# A nanobody against a MazG-like nucleotide pyrophosphohydrolase

A tyrosine stands amid the helices of this binding site, with leucines and alanines nearby and several glutamates around the edges. The target is a MazG-like nucleotide pyrophosphohydrolase from Caudoviricetes, possibly a single domain of it, and the binder is a nanobody. Every structure and binding outcome here is computed, not measured.

Target sequence: MNTNEHLLLDIENTANTLRNYLEEAERNAKRTLEAMSAGKYINTTGFGALGHQLPFDLAVTTERLAGLVKMAQLAGLTEEQIQTAYENGAIGMSARFERDRRAAEEA

Starting nanobody: QVQLVESGGGLVQPRGSLRLSCAASGFTIRIYRMSWYRQAPGKEREMVSTISPLLGSTNYSDSVKGRFTISRDNAKNTVYLHMNSLKPEDTAVYYCNAEFGGFSPWGQGTQVTVSS

Predicted starting complex, target first:
Amino acid sequence: MNTNEHLLLDIENTANTLRNYLEEAERNAKRTLEAMSAGKYINTTGFGALGHQLPFDLAVTTERLAGLVKMAQLAGLTEEQIQTAYENGAIGMSARFERDRRAAEEA
Amino acid sequence: QVQLVESGGGLVQPRGSLRLSCAASGFTIRIYRMSWYRQAPGKEREMVSTISPLLGSTNYSDSVKGRFTISRDNAKNTVYLHMNSLKPEDTAVYYCNAEFGGFSPWGQGTQVTVSS
């Protein structure tokens, strides 16, 4: 795998990591709202990323992604290539798996 | 906690100008495809303008091309729609939308009325 292929894969994987953190934030918010509606103590020990660390994880992952995109631009990758890698990561694991399965069937 | 709040709507005369703002909280707009939509009474909601995540490539519907400009301020976490040469046909509720993967939050909308 050459340097440009590594950059595109890194963008895809980093965007997927970002999606996973956003999904965890959504699950934490739903659990919090449900507990508040029921008058219950809000228990954060079962949250994936620690609740107080999740905004930090989102910010760090976002900055890593921005850095990778800048490196890809400097390496001469096109906006289309960069956006495709980003979108592939953003759509999540299940959607990427189904897309790849469909592509393999057509090849 | 994820929230989009539009502002800047109001009454304006034809050929006037207006700037809409969409302030985001709970997430960074840099990673989202940010869009403006509008819905006039009795019509379906339609895309007005969009700005791509990270790279910031812009796109416009034919009805507003050349008159409207979308822009993004990542430091303020805010998207703008600069509207010039306004026409009565631009009267609508304008909505801000963010999209990332499957996540697509919407704002509550801001009314723009272009009257003679």
């Amino acid at each position: 795998m050459n340097t440009n292929e590594h950059l595109l894969l890194d963008i895809e994987n980093t965007a997927n990591t970002l999606r996973n953190y956003l999904e965890e934030a959504e699950r934490n918010a739903k659990r919090t709202l449900e507990a508040m509606s029921a008058g219950k103590y809000i228990n954060t020990t079962g949250f994936g990323a620690l609740g107080h660390q999740l905004p930090f994880d989102l910010a760090v992952t976002t900055e890593r992604l921005a850095g990778l995109v800048k490196m890809a631009q400097l390496a001469g990758l096109t906006e289309e290539q960069i956006q495709t890698a980003y979108e592939n990561g953003a759509i999540g694991m299940s959607a990427r798996f189904e897309r790849d399965r469909r592509a393999a069937e057509e090849a | 906690q994820v929230q989009l709040v539009e502002s800047g709507g109001g009454l304006v005369q034809p050929r006037g100008s207006l700037r809409l703002s969409c302030a985001a909280s709970g997430f960074t707009i840099r990673i989202y495809r940010m869009s403006w939509y509008r819905q006039a009474p009795g019509k379906e909601r339609e895309m007005v303008s969009t700005i791509s995540p990270l790279l910031g490539s812009t796109n416009y519907s034919d009805s507003v091309k050349g008159r409207f400009t979308i822009s993004r301020d990542n430091a303020k976490n805010t998207v703008y729609l600069h509207m010039n040469s306004l026409k009565p046909e631009d009267t609508a509720v304008y909505y801000c939308n963010a999209e990332f993967g499957g996540f697509s939050p919407w704002g509550q909308g801001t009314q723009v009325t272009v009257s003679s």

Numbering runs sequentially along each chain and follows no antibody scheme. In the starting model, that tyrosine, Tyr86 of the target, meets all three of the binder's loops: Ile31 from CDR1, Pro53 and Leu54 from CDR2, and Phe100 from CDR3. Each variant is made from, and compared with, the best design so far, called the reference.

## 1. Phe100 to Leu and Phe103 to His

When you put Leu100 and His103 into the binder, predicted affinity holds, and the reference is unchanged. The two CDR3 phenylalanines originally share the target's Leu22, with Phe100 also lying against Leu18, Arg19, Tyr86 and Ala90. Their replacements only graze the target, at Ile91 and Arg102 respectively.

The nanobody shifts, and its Ile31 gives up a backbone hydrogen bond to the target's Tyr86 while settling against Arg19 and Leu22. New contacts may offset the losses, so neither substitution is shown to be harmless alone.

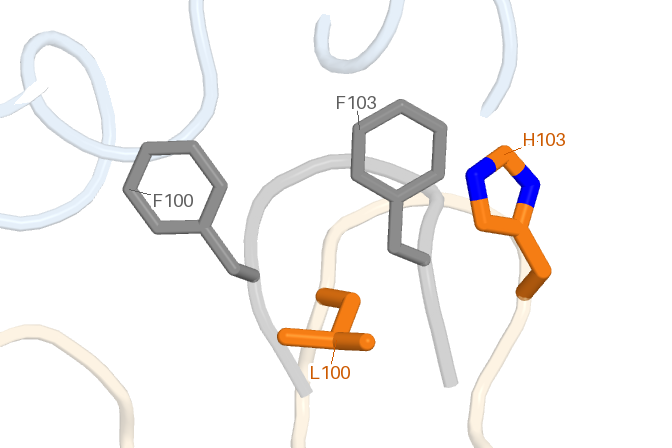
Phe100 to Leu and Phe103 to His, with the old binder laid onto the new pose; old side chains are gray, new ones orange and target residues blue, though none is close enough to appear here. In every panel, a dashed line is a polar contact in that particular model; the discussion ignores those that don't recur across predictions.

## 2. Ile31 to Arg and Leu54 to Ser

The variant with Arg31 and Ser54 is predicted to be less able to bind and is set aside. In the reference, Ile31 rests on the target's Leu18 and Thr62, and Leu54 on its Leu65 and Tyr86. The variant has no reliable docked structure. Burying a charge or shrinking a hydrophobic side chain could each be costly, and the pair does not separate them.

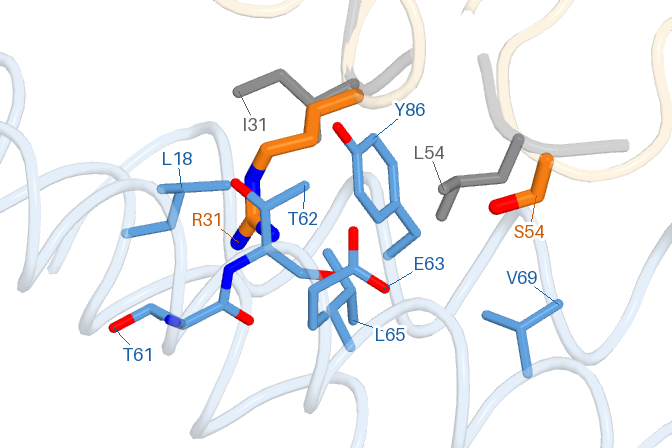
Ile31 to Arg and Leu54 to Ser, laid onto the reference pose near target Leu18, Thr62, Leu65 and Tyr86.

## 3. Phe100 to Val

When Phe100 to Val is introduced, predicted binding declines, so phenylalanine stays. Its ring spans the target surface from Leu18 and Leu22 to Tyr86 and Ala90. With valine, the model cannot place the binder with any certainty. Hydrophobicity alone seems insufficient, perhaps because so short a side chain cannot bridge the two helices.

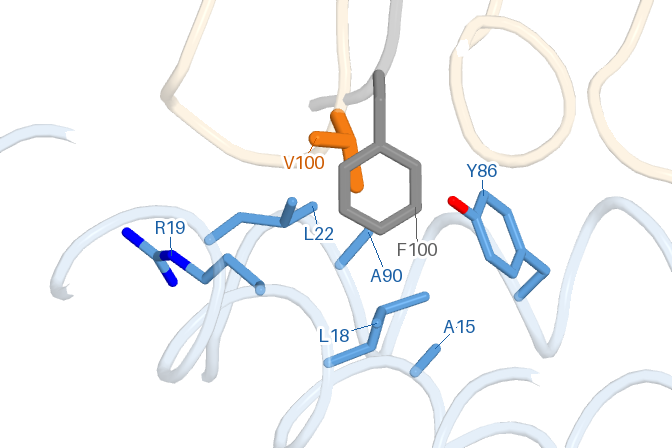
Phe100 to Val among target Ala15, Leu18, Arg19, Leu22, Tyr86 and Ala90.

## 4. Ser57 to Arg and Gly102 to Arg

As for Ser57 to Arg with Gly102 to Arg, the binder is expected to bind worse, and neither is kept. Ser57 of CDR2 ordinarily hydrogen-bonds to the target's Glu79, while Gly102 of CDR3 brushes its Arg19. No trustworthy arrangement emerges for the variant. Arginine could crowd the first contact, or bring like charges together and restrict the loop at the second.

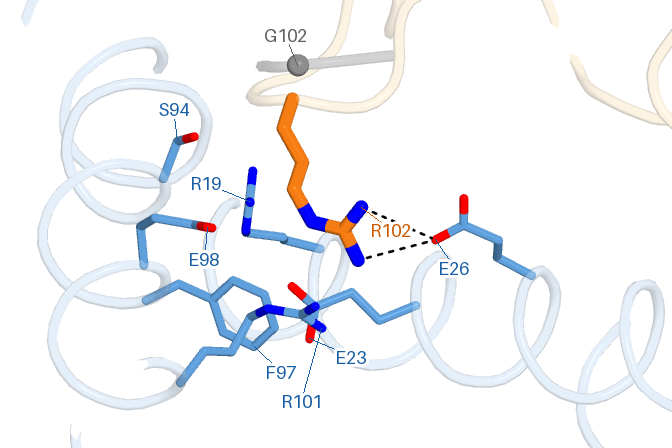
Gly102 to Arg, with target residues including Arg19, Glu23 and Glu26.

## 5. Leu55 to Asp

With Leu55 to Asp, the prediction is that the binder holds the target less avidly, and the reference stands. This CDR2 leucine nestles among the target's Val69, Gln73, Glu79, Ile82 and Gln83. Aspartate leaves the docking uncertain. It removes nonpolar surface and brings a negative charge toward Glu79, both plausible penalties.

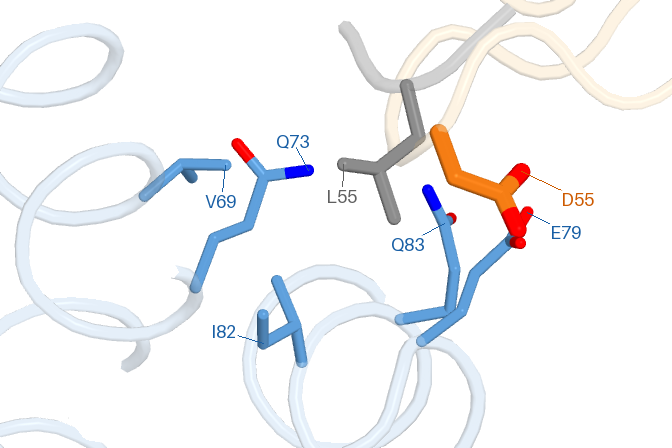
Leu55 to Asp, laid onto the reference pose beside target Val69, Gln73, Glu79, Ile82 and Gln83.

## 6. Tyr32 to Leu

When you change Tyr32 to Leu, computed affinity falls, so tyrosine is retained. This CDR1 residue only skims the target's Leu22 and Tyr86, yet without it no convincing complex forms in the model. The contacts do not explain the result; the ring may support the binder's own loops.

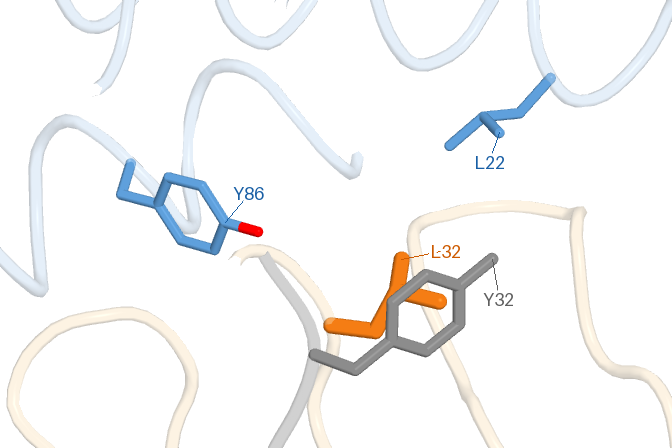
Tyr32 to Leu near target Leu22 and Tyr86.

## 7. Leu55 to Tyr and Phe100 to Leu

The variant combining Tyr55 and Leu100 is expected to bind less well and is not carried forward. Its placement on the target is unresolved. Tyrosine may be too bulky for the space by the target's Val69 and Ile82, while leucine offers less surface than phenylalanine to Leu18, Leu22 and Tyr86. Either could be responsible.

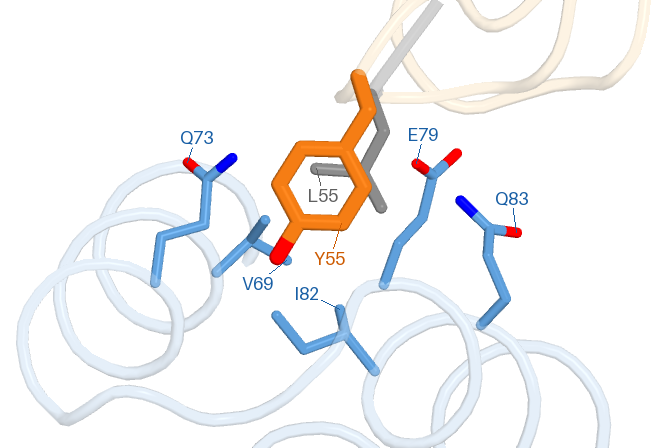
Leu55 to Tyr, laid onto the reference pose among target Val69, Gln73, Glu79, Ile82 and Gln83.

## 8. Phe103 to Arg

When Phe103 to Arg is introduced, predicted binding improves greatly, and this variant becomes the reference. Phenylalanine lies against the target's Leu22; arginine instead forms a salt bridge with Glu26, despite approaching the like charge of Arg19. Elsewhere, the binder's Ser52 gains a hydrogen bond to the target's Glu79 and Leu54 reaches Ala66, while Leu55 loses contact with Glu79. The binder's Glu99 also comes close to the target's similarly charged Glu87.

A polar side chain plausibly suits this charged edge of the site. One substitution, however, cannot distinguish the value of gaining arginine from that of losing phenylalanine.

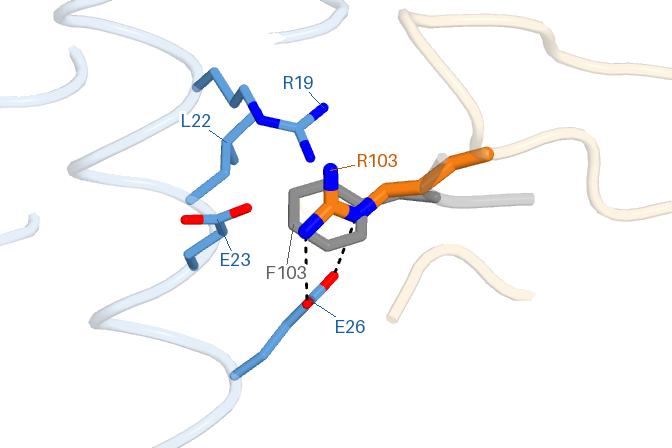
Phe103 to Arg beside target Arg19, Leu22, Glu23 and Glu26.

## 9. Leu55 to Lys

As for Leu55 to Lys, the binder ends up far worse in predicted binding, and leucine stays. In the current reference it touches the target's Val69 and Gln73; with lysine there is no dependable model of the complex. Since both charges fare poorly here, the position probably needs compact, nonpolar packing, even with the target's Glu79 nearby.

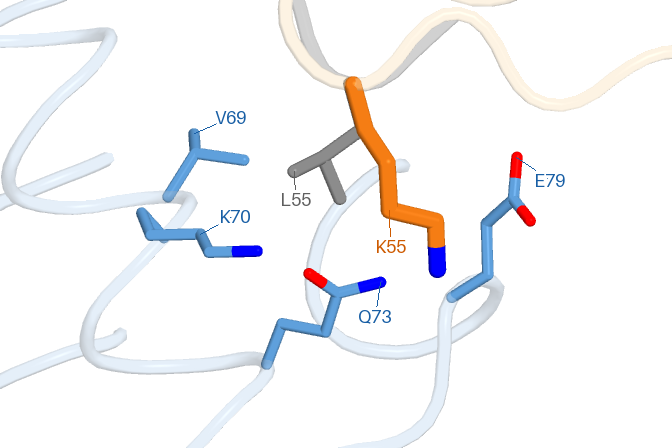
Leu55 to Lys, laid onto the reference pose near target Val69, Lys70, Gln73 and Glu79.

## 10. Leu54 to Phe and Glu99 to Arg

With Leu54 to Phe and Glu99 to Arg, the binder is predicted to hold the target more avidly, and both enter the reference. Phe54 keeps leucine's contacts with the target's Leu65, Ala66, Val69 and Tyr86 and extends to Thr62. In CDR3, Arg99 removes the like-charge pairing with the target's Glu87, although it makes only glancing contact itself. The binder's Arg30 also comes to rest on the target's Thr62, while Pro53 leaves Gln83.

Fuller packing and relief of repulsion are both reasonable explanations, and the credit cannot be divided.

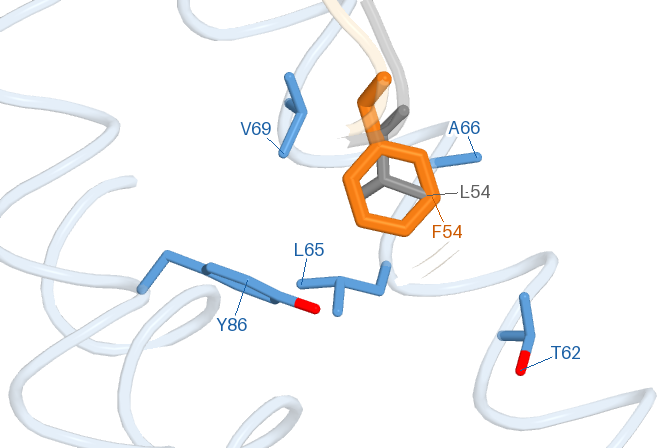
Leu54 to Phe against target Thr62, Leu65, Ala66, Val69 and Tyr86.

## 11. Ser52 to Ala

When you put Ser52 to Ala into the binder, modelled affinity is about the same, and serine is retained. Alanine loses the hydrogen bond to the target's Glu79 and sits loosely by Glu79 and Gln83. That bond appears dispensable, perhaps because water is nearly as good a partner for the glutamate.

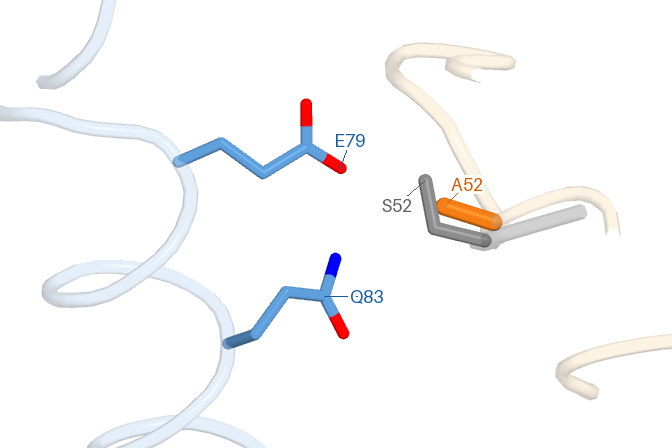
Ser52 to Ala near target Glu79 and Gln83.

## 12. Arg33 to Val and Phe100 to Asn

The variant with Val33 and Asn100 is predicted to be far less able to bind and is dropped. Arg33 of CDR1 supplies a hydrogen bond to the target's Gln83 and a salt bridge to Glu87, neither possible for a valine side chain. Asparagine puts a small polar group where Phe100 covers a largely nonpolar patch. No credible docking remains, and either loss could account for it.

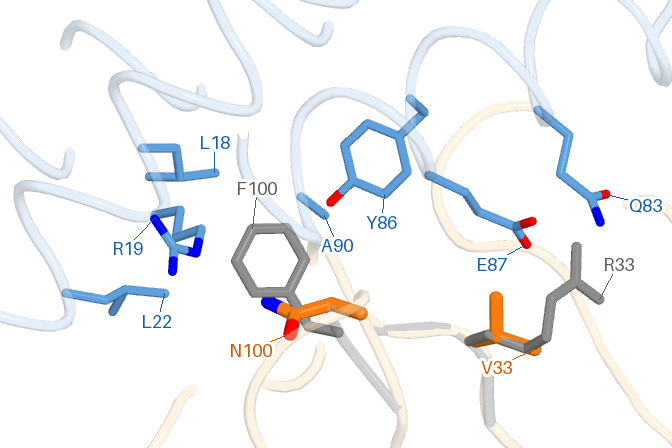
Arg33 to Val and Phe100 to Asn, laid onto the reference pose near target Leu18, Leu22, Gln83, Tyr86 and Glu87.

## 13. Phe54 to Arg

When Phe54 to Arg is introduced, predicted binding declines sharply, so the reference keeps phenylalanine. The ring occupies an uncharged surface around the target's Leu65, Val69 and Tyr86. With arginine the binder finds no well-defined position, probably because the charge would have to shed its water without gaining an acidic partner.

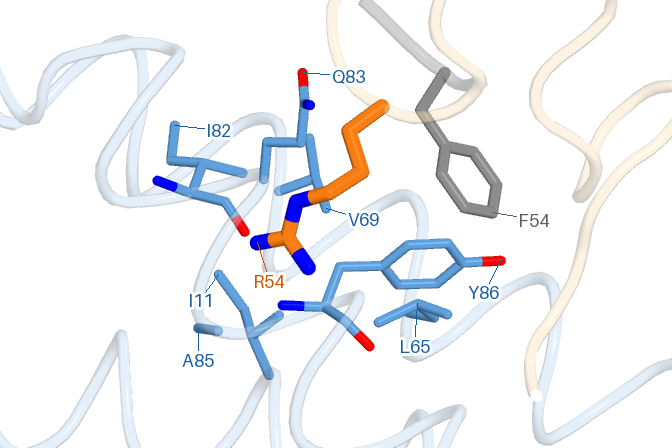
Phe54 to Arg, laid onto the reference pose among target Leu65, Val69, Ile82 and Tyr86.

## 14. Phe100 to Ile

As for Phe100 to Ile, the binder is expected to bind much worse, and the substitution is discarded. As with valine, the model gives no secure docking. Both side chains branch close to the backbone and lack a flat face, which suggests that the patch between the target's Leu18, Leu22 and Tyr86 selects for shape and reach. Even leucine, in the first variant, does not keep the ring's contacts.

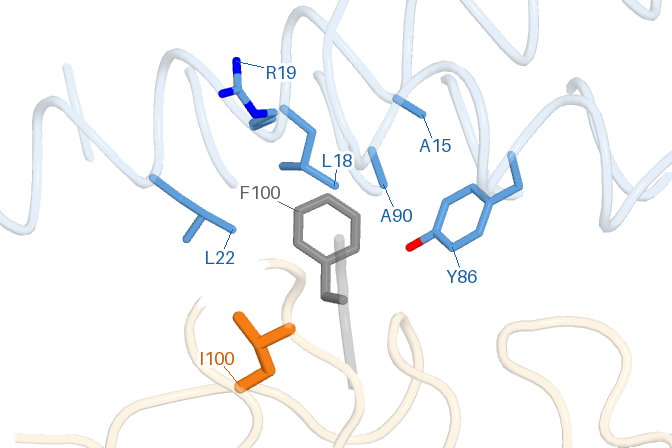
Phe100 to Ile, laid onto the reference pose by target Leu18, Arg19, Leu22, Tyr86 and Ala90.

## 15. Ser57 to Thr

With Ser57 to Thr, the binder is predicted to hold the target much as before, and serine stays. Both residues lie against the target's Glu79 and hydrogen-bond to it. The hydroxyl is preserved, and the added methyl group seems neither to help nor to obstruct.

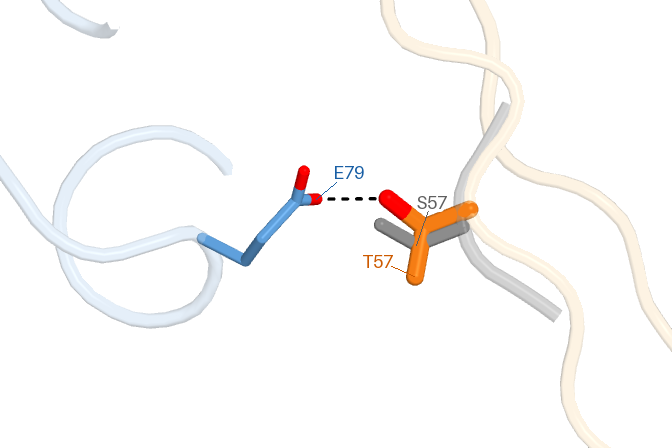
Ser57 to Thr beside target Glu79.

## 16. Phe100 to Trp

When you change Phe100 to Trp, predicted affinity holds, leaving the reference as it is. Tryptophan covers the same target residues as phenylalanine and adds a hydrogen bond to Tyr86. The binder's Phe27 now reaches the target's Leu22 and Leu58, and the Gly101 backbone bonds to Arg19, while Arg30 slips off Thr62. A broad aromatic face seems to be what this patch rewards; the extra contacts bring no clear benefit.

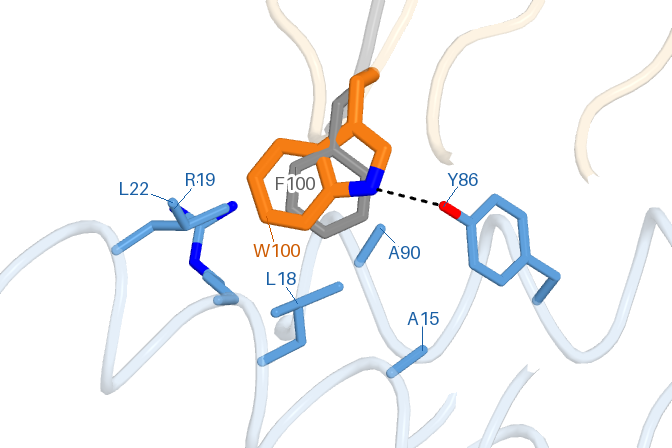
Phe100 to Trp among target Ala15, Leu18, Arg19, Leu22, Tyr86 and Ala90.

## 17. Phe27 to Tyr

The Phe27 to Tyr variant is predicted to be better able to bind and becomes the reference. Phenylalanine at this CDR1 position has no consistent contact with the target. Tyrosine lies against the target's Leu22 and Leu58 and hydrogen-bonds to both Thr62 and the backbone of Leu58. Meanwhile the binder's Pro53 regains the target's Gln83, and Arg30 loses its packing on Thr62.

The two side chains differ only by a hydroxyl, which probably anchors the ring where it can pack.

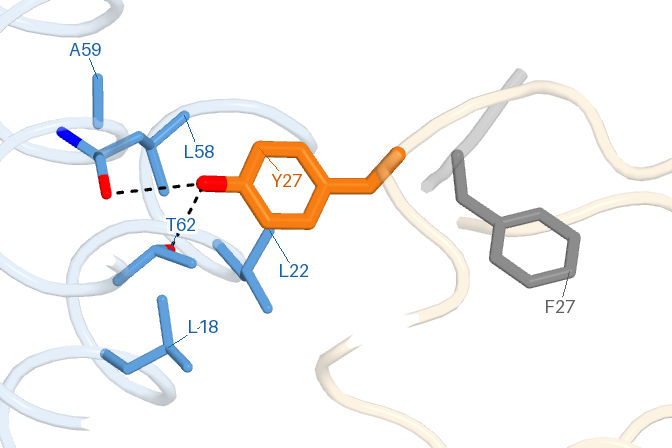
Phe27 to Tyr with target Leu18, Leu22, Leu58, Ala59 and Thr62.

## 18. Arg30 to Ile and Arg103 to Asp

When Arg30 to Ile and Arg103 to Asp are introduced together, predicted binding holds steady, and neither is adopted. The binder loses its salt bridges to the target's Glu63 and Glu26. Ile30 merely brushes the target's Thr62, Asp103 sits near the like charge of Glu26, and the binder's Leu55 picks up Ile82. Unless that new packing compensates, these salt bridges contribute little, as is common for ion pairs exposed to water.

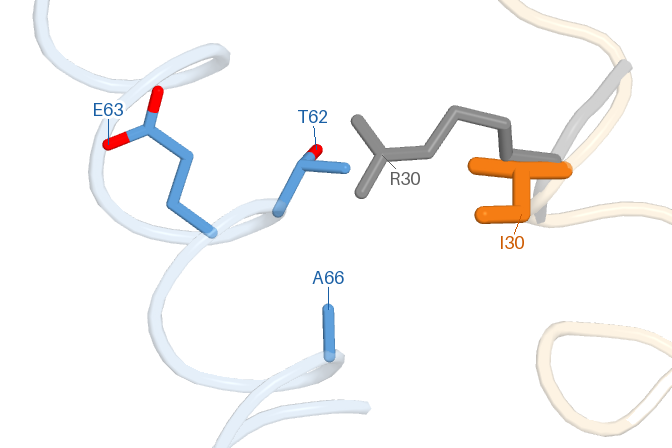
Arg30 to Ile near target Thr62, Glu63 and Ala66.

## 19. Arg103 to His

As for Arg103 to His, the binder is expected to bind about as well as before, and arginine stays. Histidine trades the salt bridge for faint contact with the target's Glu23 and Glu26. This isolates the position and suggests that the large gain in variant 8 owes more to replacing phenylalanine with something polar than to the ion pair. In variant 1, a benefit from His103 may therefore have masked a cost from Leu100.

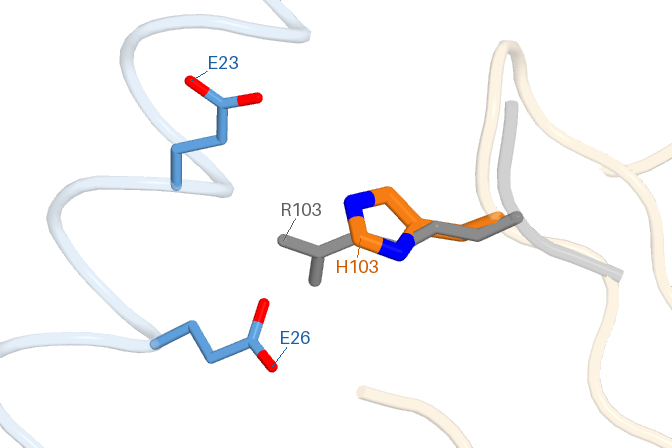
Arg103 to His beside target Glu23 and Glu26.

## The resulting design

The best design is variant 17, which carries Phe27 to Tyr, Leu54 to Phe, Glu99 to Arg and Phe103 to Arg. It is predicted to bind far better than the starting nanobody, and its interface is modelled with confidence.

Final sequence: QVQLVESGGGLVQPRGSLRLSCAASGYTIRIYRMSWYRQAPGKEREMVSTISPFLGSTNYSDSVKGRFTISRDNAKNTVYLHMNSLKPEDTAVYYCNARFGGRSPWGQGTQVTVSS

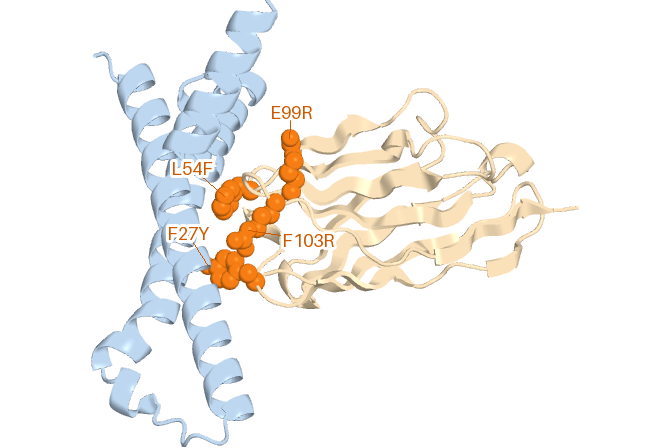
The whole final complex, with the target pale blue, the binder pale orange and the side chains that differ from the start as orange spheres.

## What this target wants from a binder

The predictions favor a hydrophobic core around the target's Tyr86. Binder position 100 needs a broad aromatic ring, Phe or Trp, across the target's Leu18, Arg19, Leu22 and Ala90. Position 54 suits Phe or Leu against Leu65 and Val69, and position 55 suits Leu beside Val69 and Gln73. Tyr27 extends the interface by combining packing with hydrogen bonds at the target's Leu58 and Thr62. The binder's Tyr32 is worth keeping despite its slight contact, as are Ile31 and Arg33, although those two are tested only in pairs.

At the edges, the predictions are more permissive. Binder position 103 does better with a polar residue than with Phe, without requiring a salt bridge. Position 57 accepts Ser or Thr, and position 52 Ser or Ala. Replacing Glu99 near the target's Glu87 may help, though its effect is not isolated.

The predictions argue against charges at binder positions 54 and 55, against Val or Ile at position 100, and against assuming that nearby glutamates make any added positive charge useful.